Mutations in a minibinder designed against a Rathayibacter DUF6924 domain-containing protein

Target sequence: MTISKIPRTKQVPVLRCDYSNDELWEHTWQEIQNATEEDFQPTVERVEDRSWDGLDTAVALEMVRSLKKSYPHPLVFFADAITMSTPEHTLFVAWAWKDEYEGQSMRCLPSDVLAIENNVIDNMPWEEFYDLVGEDGVSRME

Starting minibinder: MRRDRRIRLLIRMAVHVYLDAKNLSGSPEDIRELLELVIEAFEKYPDEFERELERVRRKRRGKPPVNISPKQVALNKRYLRRLLRRMR

A model of the two together, with the target as the first chain:
């Protein structure tokens, strides 16, 4: 089975990569959305394709590496098996542009998605979040 | 240590806001409150602030200023307030 490519979405994509539990996926998505403050919403959209079910981070990074230079978003988020199996529901996030951060990735909390995706294009560059990565691979703002 | 990481995050956010202070958008109240939080961060950790300020200035040399949207101003206010409260 061929694994689908990362789509060119209007907003930063959150790819569903584990299809074992629809309720847990919906809960994780609500955690991302509930990070909003006073009518602010993350500028992300969830994307589903069953060809991504069970992909690991090495495959995710290959998918990101194959993106064209014209890819519009600086980030791609992946909700994978680790997202579904850990209590914090951490997402895998990879830098998508072919610049000084090419090839870099980390995990993040669903509640931090808004801060990360907004700041990397506006206020704080990716490296400020990347430098916060702990021994477990997770960048935590709090 | 978690405290050291929190101080680093607090100061990094505050320094970026400080350097972009002319480019903050939104209500005067939100802008004032955000800048007051930056001042509080500086007063609490002045050596860390000075160090991060120099580091970020060096990285920014030759780069155009960044406009900070009303959405981002409101978010930064919330994050700085939460970080400062957790350090009490």
């Amino acid at each position: 089975m061929t694994i689908s490519k990362i789509p060119r979405t209007k907003q930063v994509p959150v790819l569903r990569c584990d299809y074992s539990n629809d309720e847990l996926w919906e809960h994780t998505w609500q955690e991302i959305q509930n990070a909003t403050e006073e009518d602010f919403q993350p500028t992300v959209e969830r994307v589903e394709d069953r060809s991504w079910d069970g992909l690991d981070t090495a495959v995710a990074l290959e998918m990101v590496r194959s993106l064209k230079k014209s890819y519009p978003h600086p980030l791609v988020f992946f909700a994978d098996a680790i997202t579904m199996s850990t209590p914090e529901h951490t997402l895998f996030v990879a830098w998508a542009w072919k610049d000084e951060y090419e090839g870099q990735s980390m995990r993040c909390l669903p509640s931090d998605v808004l801060a990360i995706e907004n700041n990397v294009i506006d206020n704080m560059p990716w490296e400020e979040f990347y430098d916060l990565v702990g021994e477990d691979g997770v960048s935590r703002m709090e | 240590m978690r405290r050291d990481r929190r101080i680093r995050l607090l100061i990094r956010m505050a320094v970026h806001v400080y350097l972009d202070a002319k480019n903050l958008s939104g209500s005067p109240e939100d802008i004032r409150e955000l800048l007051e939080l930056v001042i509080e961060a500086f007063e609490k950790y002045p050596d860390e602030f000075e160090r991060e300020l120099e580091r970020v200035r060096r990285k920014r040399r030759g780069k155009p200023p960044v406009n900070i949207s009303p959405k981002q101003v409101a978010l930064n206010k919330r994050y700085l307030r939460r970080l400062l409260r957790r350090m009490r």

All structures and outcomes here are computed predictions, untested by experiment.

1. With p.Tyr79Val, the binder is predicted to underperform the starting design, which remains the reference. Tyr79, on binder helix 4, rests against target Ala115 and Met141. The candidate has no reliable docked structure, perhaps because valine is too short to fill that space.

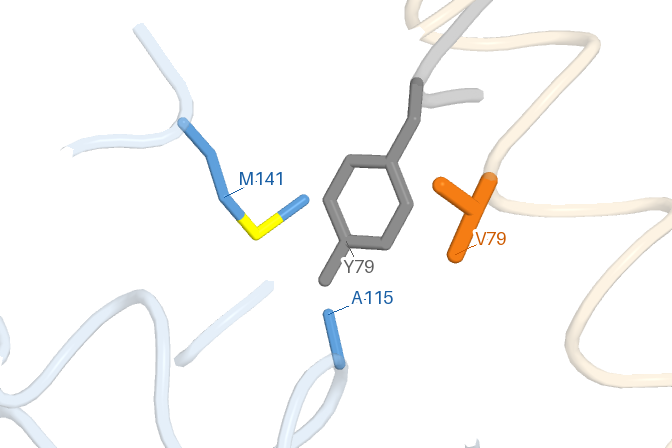
Binder mutation p.Tyr79Val beside target Ala115 and Met141, with the old side chain gray, the new one orange and target residues blue. Only one of the repeated predictions is pictured each time, with dashes for its possible hydrogen bonds; the text follows the consensus of the predictions, so the two can differ.

2. Relative to the reference, p.Arg78Tyr greatly strengthens the predicted association. On helix 4, arginine leans only on target Glu37, whereas tyrosine lies against target Thr36, Glu37, Glu38 and Phe40 and hydrogen-bonds to Glu37. Although this loop is acidic, a broad ring with a polar tip apparently suits it better than a positive charge. This candidate becomes the reference.

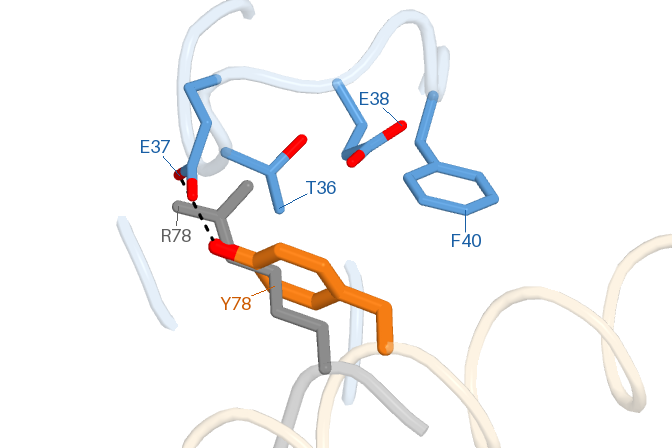
Mutation p.Arg78Tyr with target Thr36, Glu37, Glu38 and Phe40.

3. The predicted effect of p.Lys63Arg, p.Asn76Tyr and p.Tyr78Asp together is much weaker binding. In the reference, binder loop residue Lys63 pairs with target Glu100, and Asn76 on helix 4 hydrogen-bonds to target Asn123. No dependable complex emerges for the candidate. Replacing the Tyr78 ring with a carboxylate beside an acidic loop is a plausible cause, though not an isolated one.

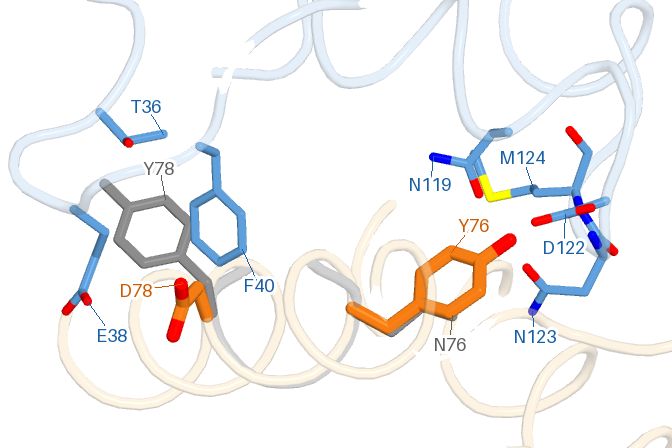
Mutations p.Tyr78Asp and p.Asn76Tyr, overlaid on the reference pose, near target Glu38, Phe40 and Asn123.

4. As long as p.Arg12Gln, p.His16Arg and p.Tyr78Arg are included, the binder is expected to fall far below the reference. On helix 1, Arg12 normally forms salt bridges with target Glu128 and Asp131, while His16 hydrogen-bonds to target Glu128 and the Asn123 backbone. The candidate's placement is uncertain. Since the starting design docks with Arg78, the helix 1 mutations probably contribute.

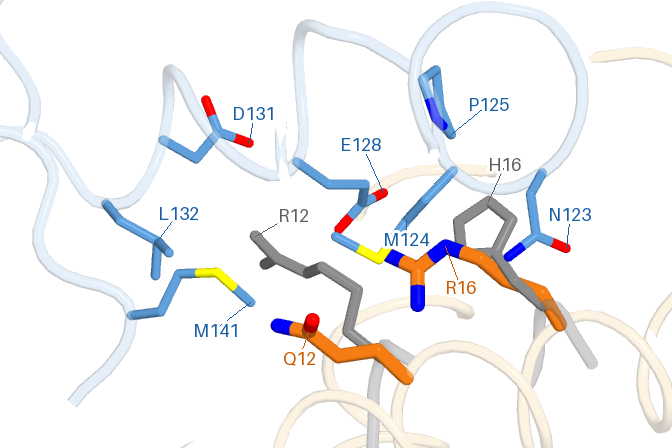
Mutations p.His16Arg and p.Arg12Gln with target Asn123, Met124, Pro125, Glu128 and Asp131.

5. Compared with the reference, p.Tyr79Phe weakens the modelled association. The ring keeps target Ala115 but exchanges Met141 for Leu114, and binder Arg60 loses its hydrogen bond to the target Asn123 backbone. Tyr79 shows no hydrogen bond to the target, so its hydroxyl may instead help position the ring.

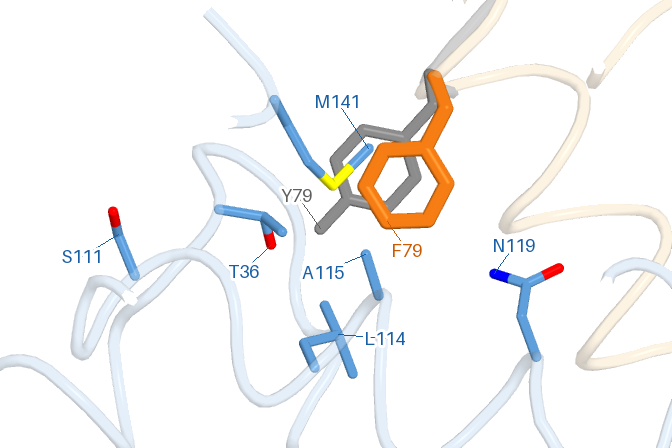
Mutation p.Tyr79Phe with target Leu114, Ala115 and Met141.

6. The expected result of p.Lys71Trp with p.Arg86His, both on helix 4, is binding neither stronger nor weaker. Tryptophan trades lysine's hydrogen bond to the target Gln41 backbone for packing against target Phe40, Leu114 and Asn118. Histidine gives up arginine's salt bridge to target Glu142. Gains and losses may cancel, and neither mutation is kept.

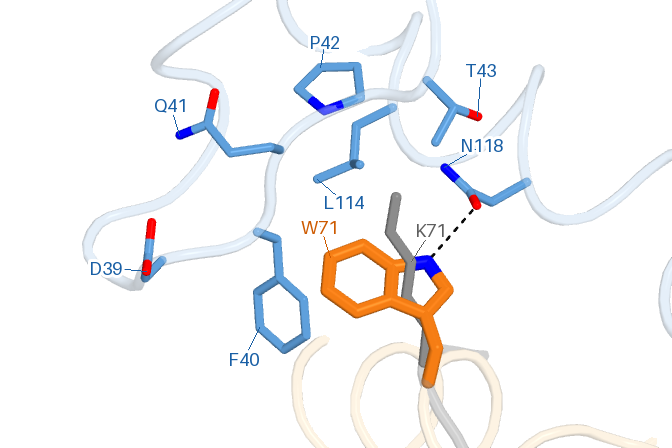
Mutation p.Lys71Trp with target Phe40, Gln41, Leu114 and Asn118.

7. Carrying p.Ala74Lys, p.Tyr78Arg and p.Tyr79Glu, the binder is predicted to perform far worse than the reference. Lys74 touches target Phe40 as alanine does, but Arg78 retains only Phe40 from the target loop, and Glu79 leaves target Ala115 and Met141. Losing both helix 4 rings probably matters, although the individual effects cannot be separated.

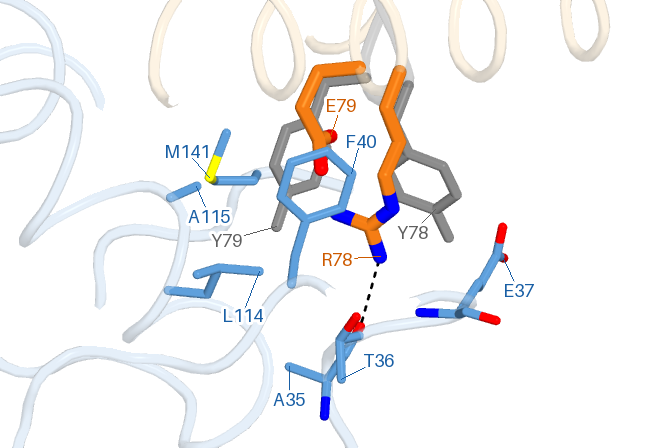
Mutations p.Tyr78Arg and p.Tyr79Glu with target Thr36, Glu37, Phe40, Ala115 and Met141.

8. Relative to the reference, p.Arg86Lys leaves the computed association essentially unaltered. Near the binder's C terminus, lysine preserves the positive charge and the salt bridge to target Glu142, though not arginine's packing. The reference keeps Arg86.

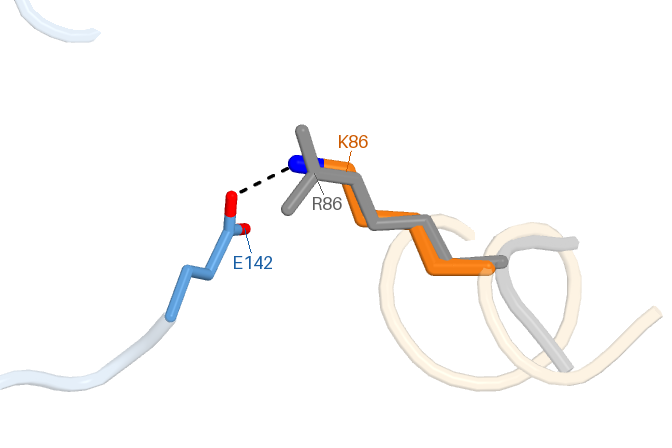
Mutation p.Arg86Lys with target Glu142.

9. The expected effect of p.Arg86Ser is little change in binding. Serine is too short to hold target Glu142, so this salt bridge seems dispensable, possibly because binder Arg82 also pairs with that residue. The mutation is not retained.

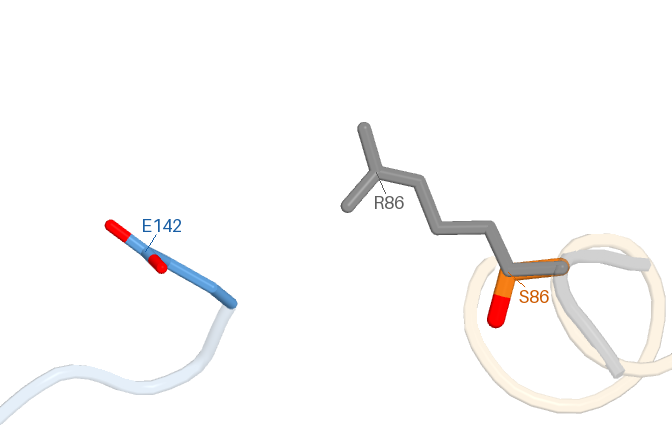
Mutation p.Arg86Ser with target Glu142.

10. As long as p.His16Val and p.Tyr78Thr are present, the binder is predicted to trail the reference badly. No credible complex is obtained. Valine cannot reproduce histidine's side-chain hydrogen bonding near target Asn123 and Glu128, and threonine is probably too small to span target Thr36 to Phe40. Either loss could be responsible.

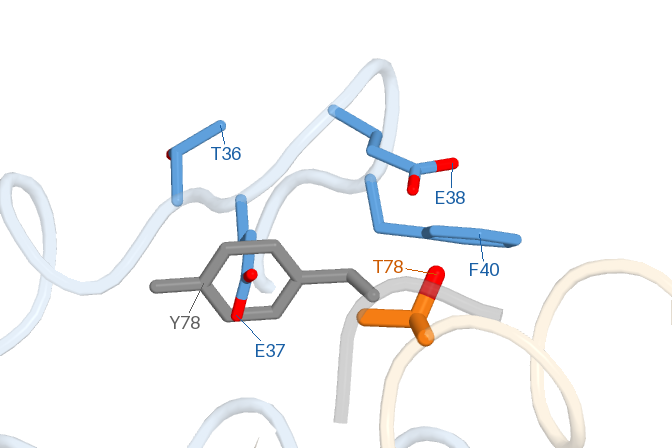
Mutation p.Tyr78Thr with target Thr36, Glu37, Glu38 and Phe40.

11. Against the reference, p.Arg60Ile makes no clear difference to the modelled association. This helix 3 position loses its hydrogen bond to the target Asn123 backbone and has no lasting contact in its place. The bond appears to contribute little, and the reference stands.

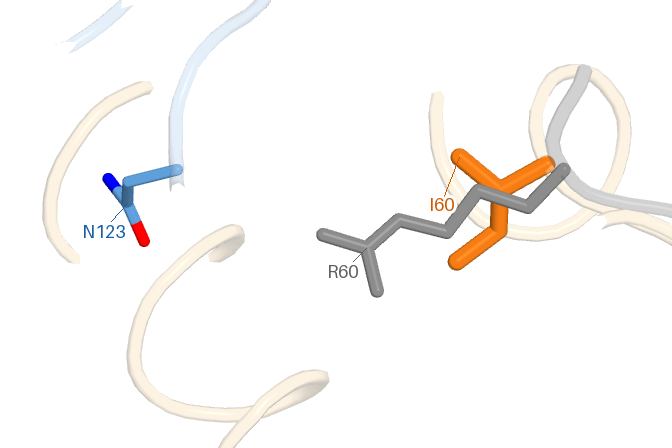
Mutation p.Arg60Ile with target Asn123.

12. The predicted effect of p.Arg6Phe with p.Arg82Asn is weaker binding. On helix 1, Phe6 settles against target Glu142, which Arg6 only grazes. On helix 4, Asn82 loses the salt bridge to that residue, and Tyr78 loses its hydrogen bond to target Glu37. Removing positive charge around the target's acidic C terminus may explain the decline.

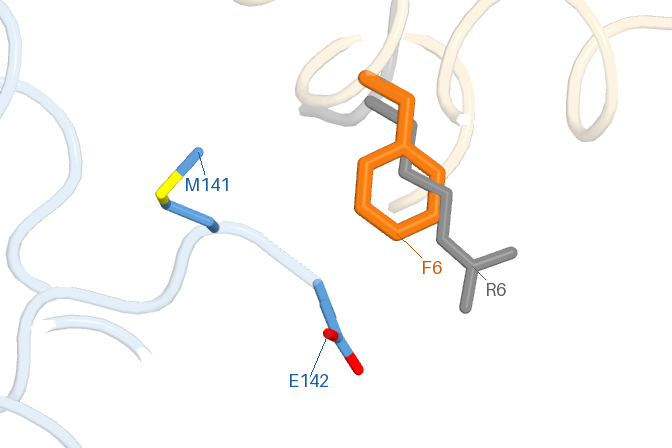
Mutation p.Arg6Phe with target Met141 and Glu142.

13. With p.Arg5Phe, the binder is expected to underperform the reference. This helix 1 position keeps target Leu132 and adds packing against target Arg140 and Met141, but forfeits a hydrogen bond to the Glu142 backbone. The extra nonpolar contact apparently cannot replace arginine's charge and hydrogen bonding.

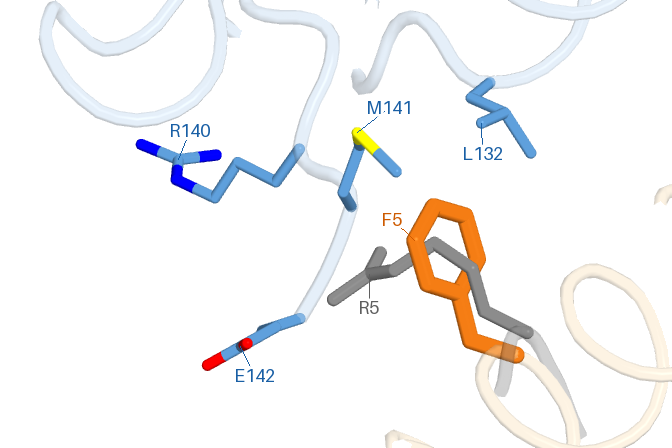
Mutation p.Arg5Phe with target Leu132, Arg140, Met141 and Glu142.

14. Relative to the reference, p.Leu9Ile with p.Glu52Lys strengthens the predicted association. On helix 1, Ile9 touches target Leu132 as well as the Met141 that leucine contacts. On helix 3, Lys52 turns a like-charge encounter with target Glu128 into a salt bridge, displacing that of binder Arg55. Better packing and relieved repulsion could both help, and the pair enters the reference.

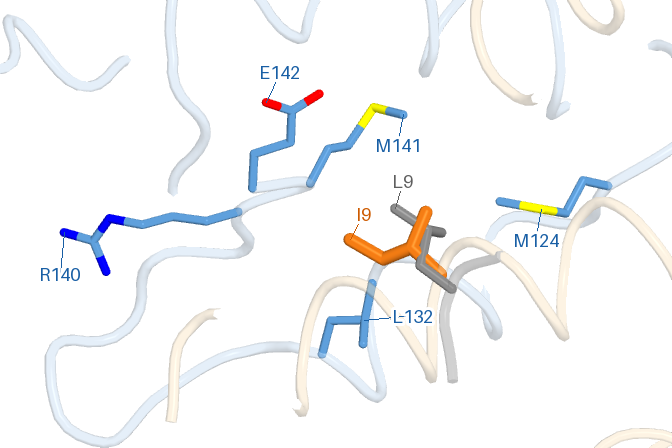
Mutation p.Leu9Ile with target Met124, Leu132 and Met141.

15. The computed outcome of p.Val66Lys is binding about as strong as before. From the binder loop preceding helix 4, lysine reaches target Asn123 in addition to Asp122 but forms no salt bridge. Binder His16 meanwhile loses its hydrogen bond to the Asn123 backbone. Val66 is retained.

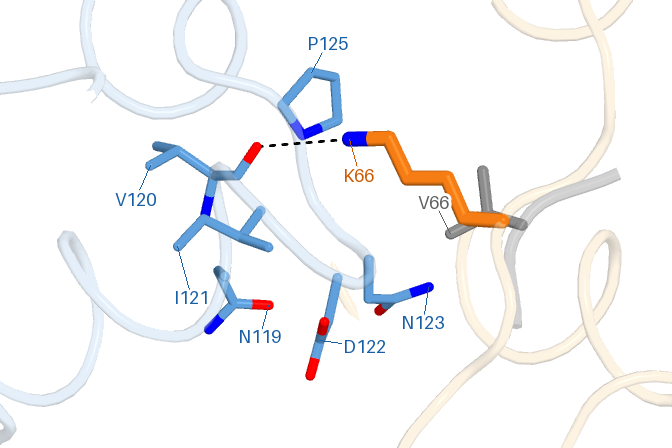
Mutation p.Val66Lys with target Asp122 and Asn123.

16. As long as p.Arg12Ala, p.Gln72Met and p.Asn76Asp are included, the binder is predicted to outbind the reference. Ala12 still touches target Glu128 but gives up arginine's salt bridge and backbone hydrogen bond. On helix 4, Met72 sacrifices a hydrogen bond to target Asn119 while extending its packing from Asn118, Asn119 and Asp122 to Asn123. Asp76 preserves the hydrogen bond to target Asn123. A closer fit may outweigh the lost polar bonds, but no single mutation can be credited. All three are carried forward.

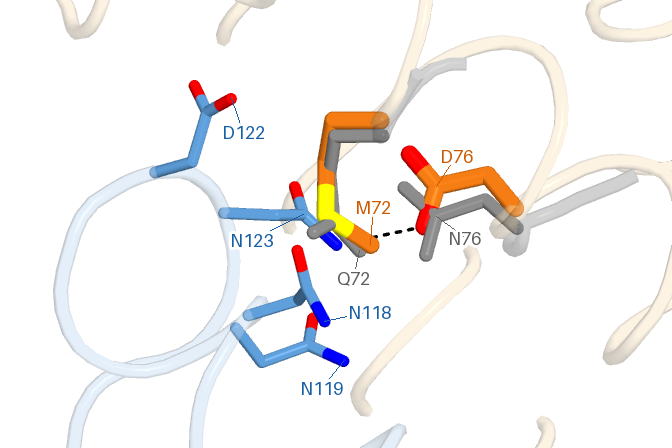
Mutations p.Gln72Met and p.Asn76Asp with target Asn118, Asn119, Asp122 and Asn123.

17. Compared with the reference, p.Leu75Phe greatly weakens the computed association. Both side chains contact target Phe40, Leu114 and Asn118. With phenylalanine, however, binder Lys71 loses its hydrogen bonds to target Gln41 and Asn118, and Met72 leaves target Asn123. The larger ring may push helix 4 out of position, and Leu75 stays.

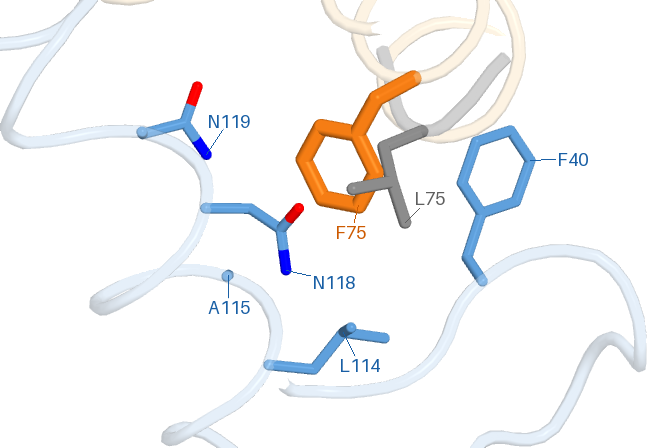
Mutation p.Leu75Phe with target Phe40, Leu114 and Asn118.

The best design is candidate 16, which carries p.Leu9Ile, p.Arg12Ala, p.Glu52Lys, p.Gln72Met, p.Asn76Asp and p.Arg78Tyr. It has a confidently modelled interface and is predicted to bind far better than the starting design.

Final minibinder: MRRDRRIRILIAMAVHVYLDAKNLSGSPEDIRELLELVIEAFEKYPDEFERKLERVRRKRRGKPPVNISPKMVALDKYYLRRLLRRMR

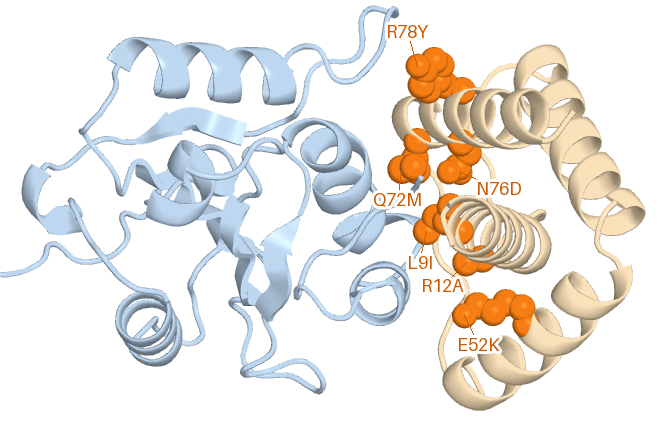
The final complex, with the target pale blue, the binder pale orange and side chains that differ from the start as orange spheres.

The predictions favor a binder whose helix 4 fits the target closely. It needs tyrosine at 78 against the target loop from Thr36 to Phe40, tyrosine at 79 against target Ala115 and Met141, and leucine at 75 among target Phe40, Leu114 and Asn118. Flexible Met72 and hydrogen-bonding Asp76 suit the target surface around Asn123, though they are supported only together with Ala12. On binder helix 1, the best design uses aliphatic Ile9 against target Met124, Leu132 and Met141, and His16 against target Pro125 and Glu128. His16 is replaced only in candidates that also lose Tyr78, so its importance is inferred.

Positive side chains appear useful at binder positions 5 and 82, near target Glu142, and at 52, near target Glu128. Binder positions 60, 66 and 86 tolerate the substitutions tried. The predictions argue against small or charged residues at 78, valine or even phenylalanine at 79, and phenylalanine at 75 or 5, even where the new ring keeps or adds contacts.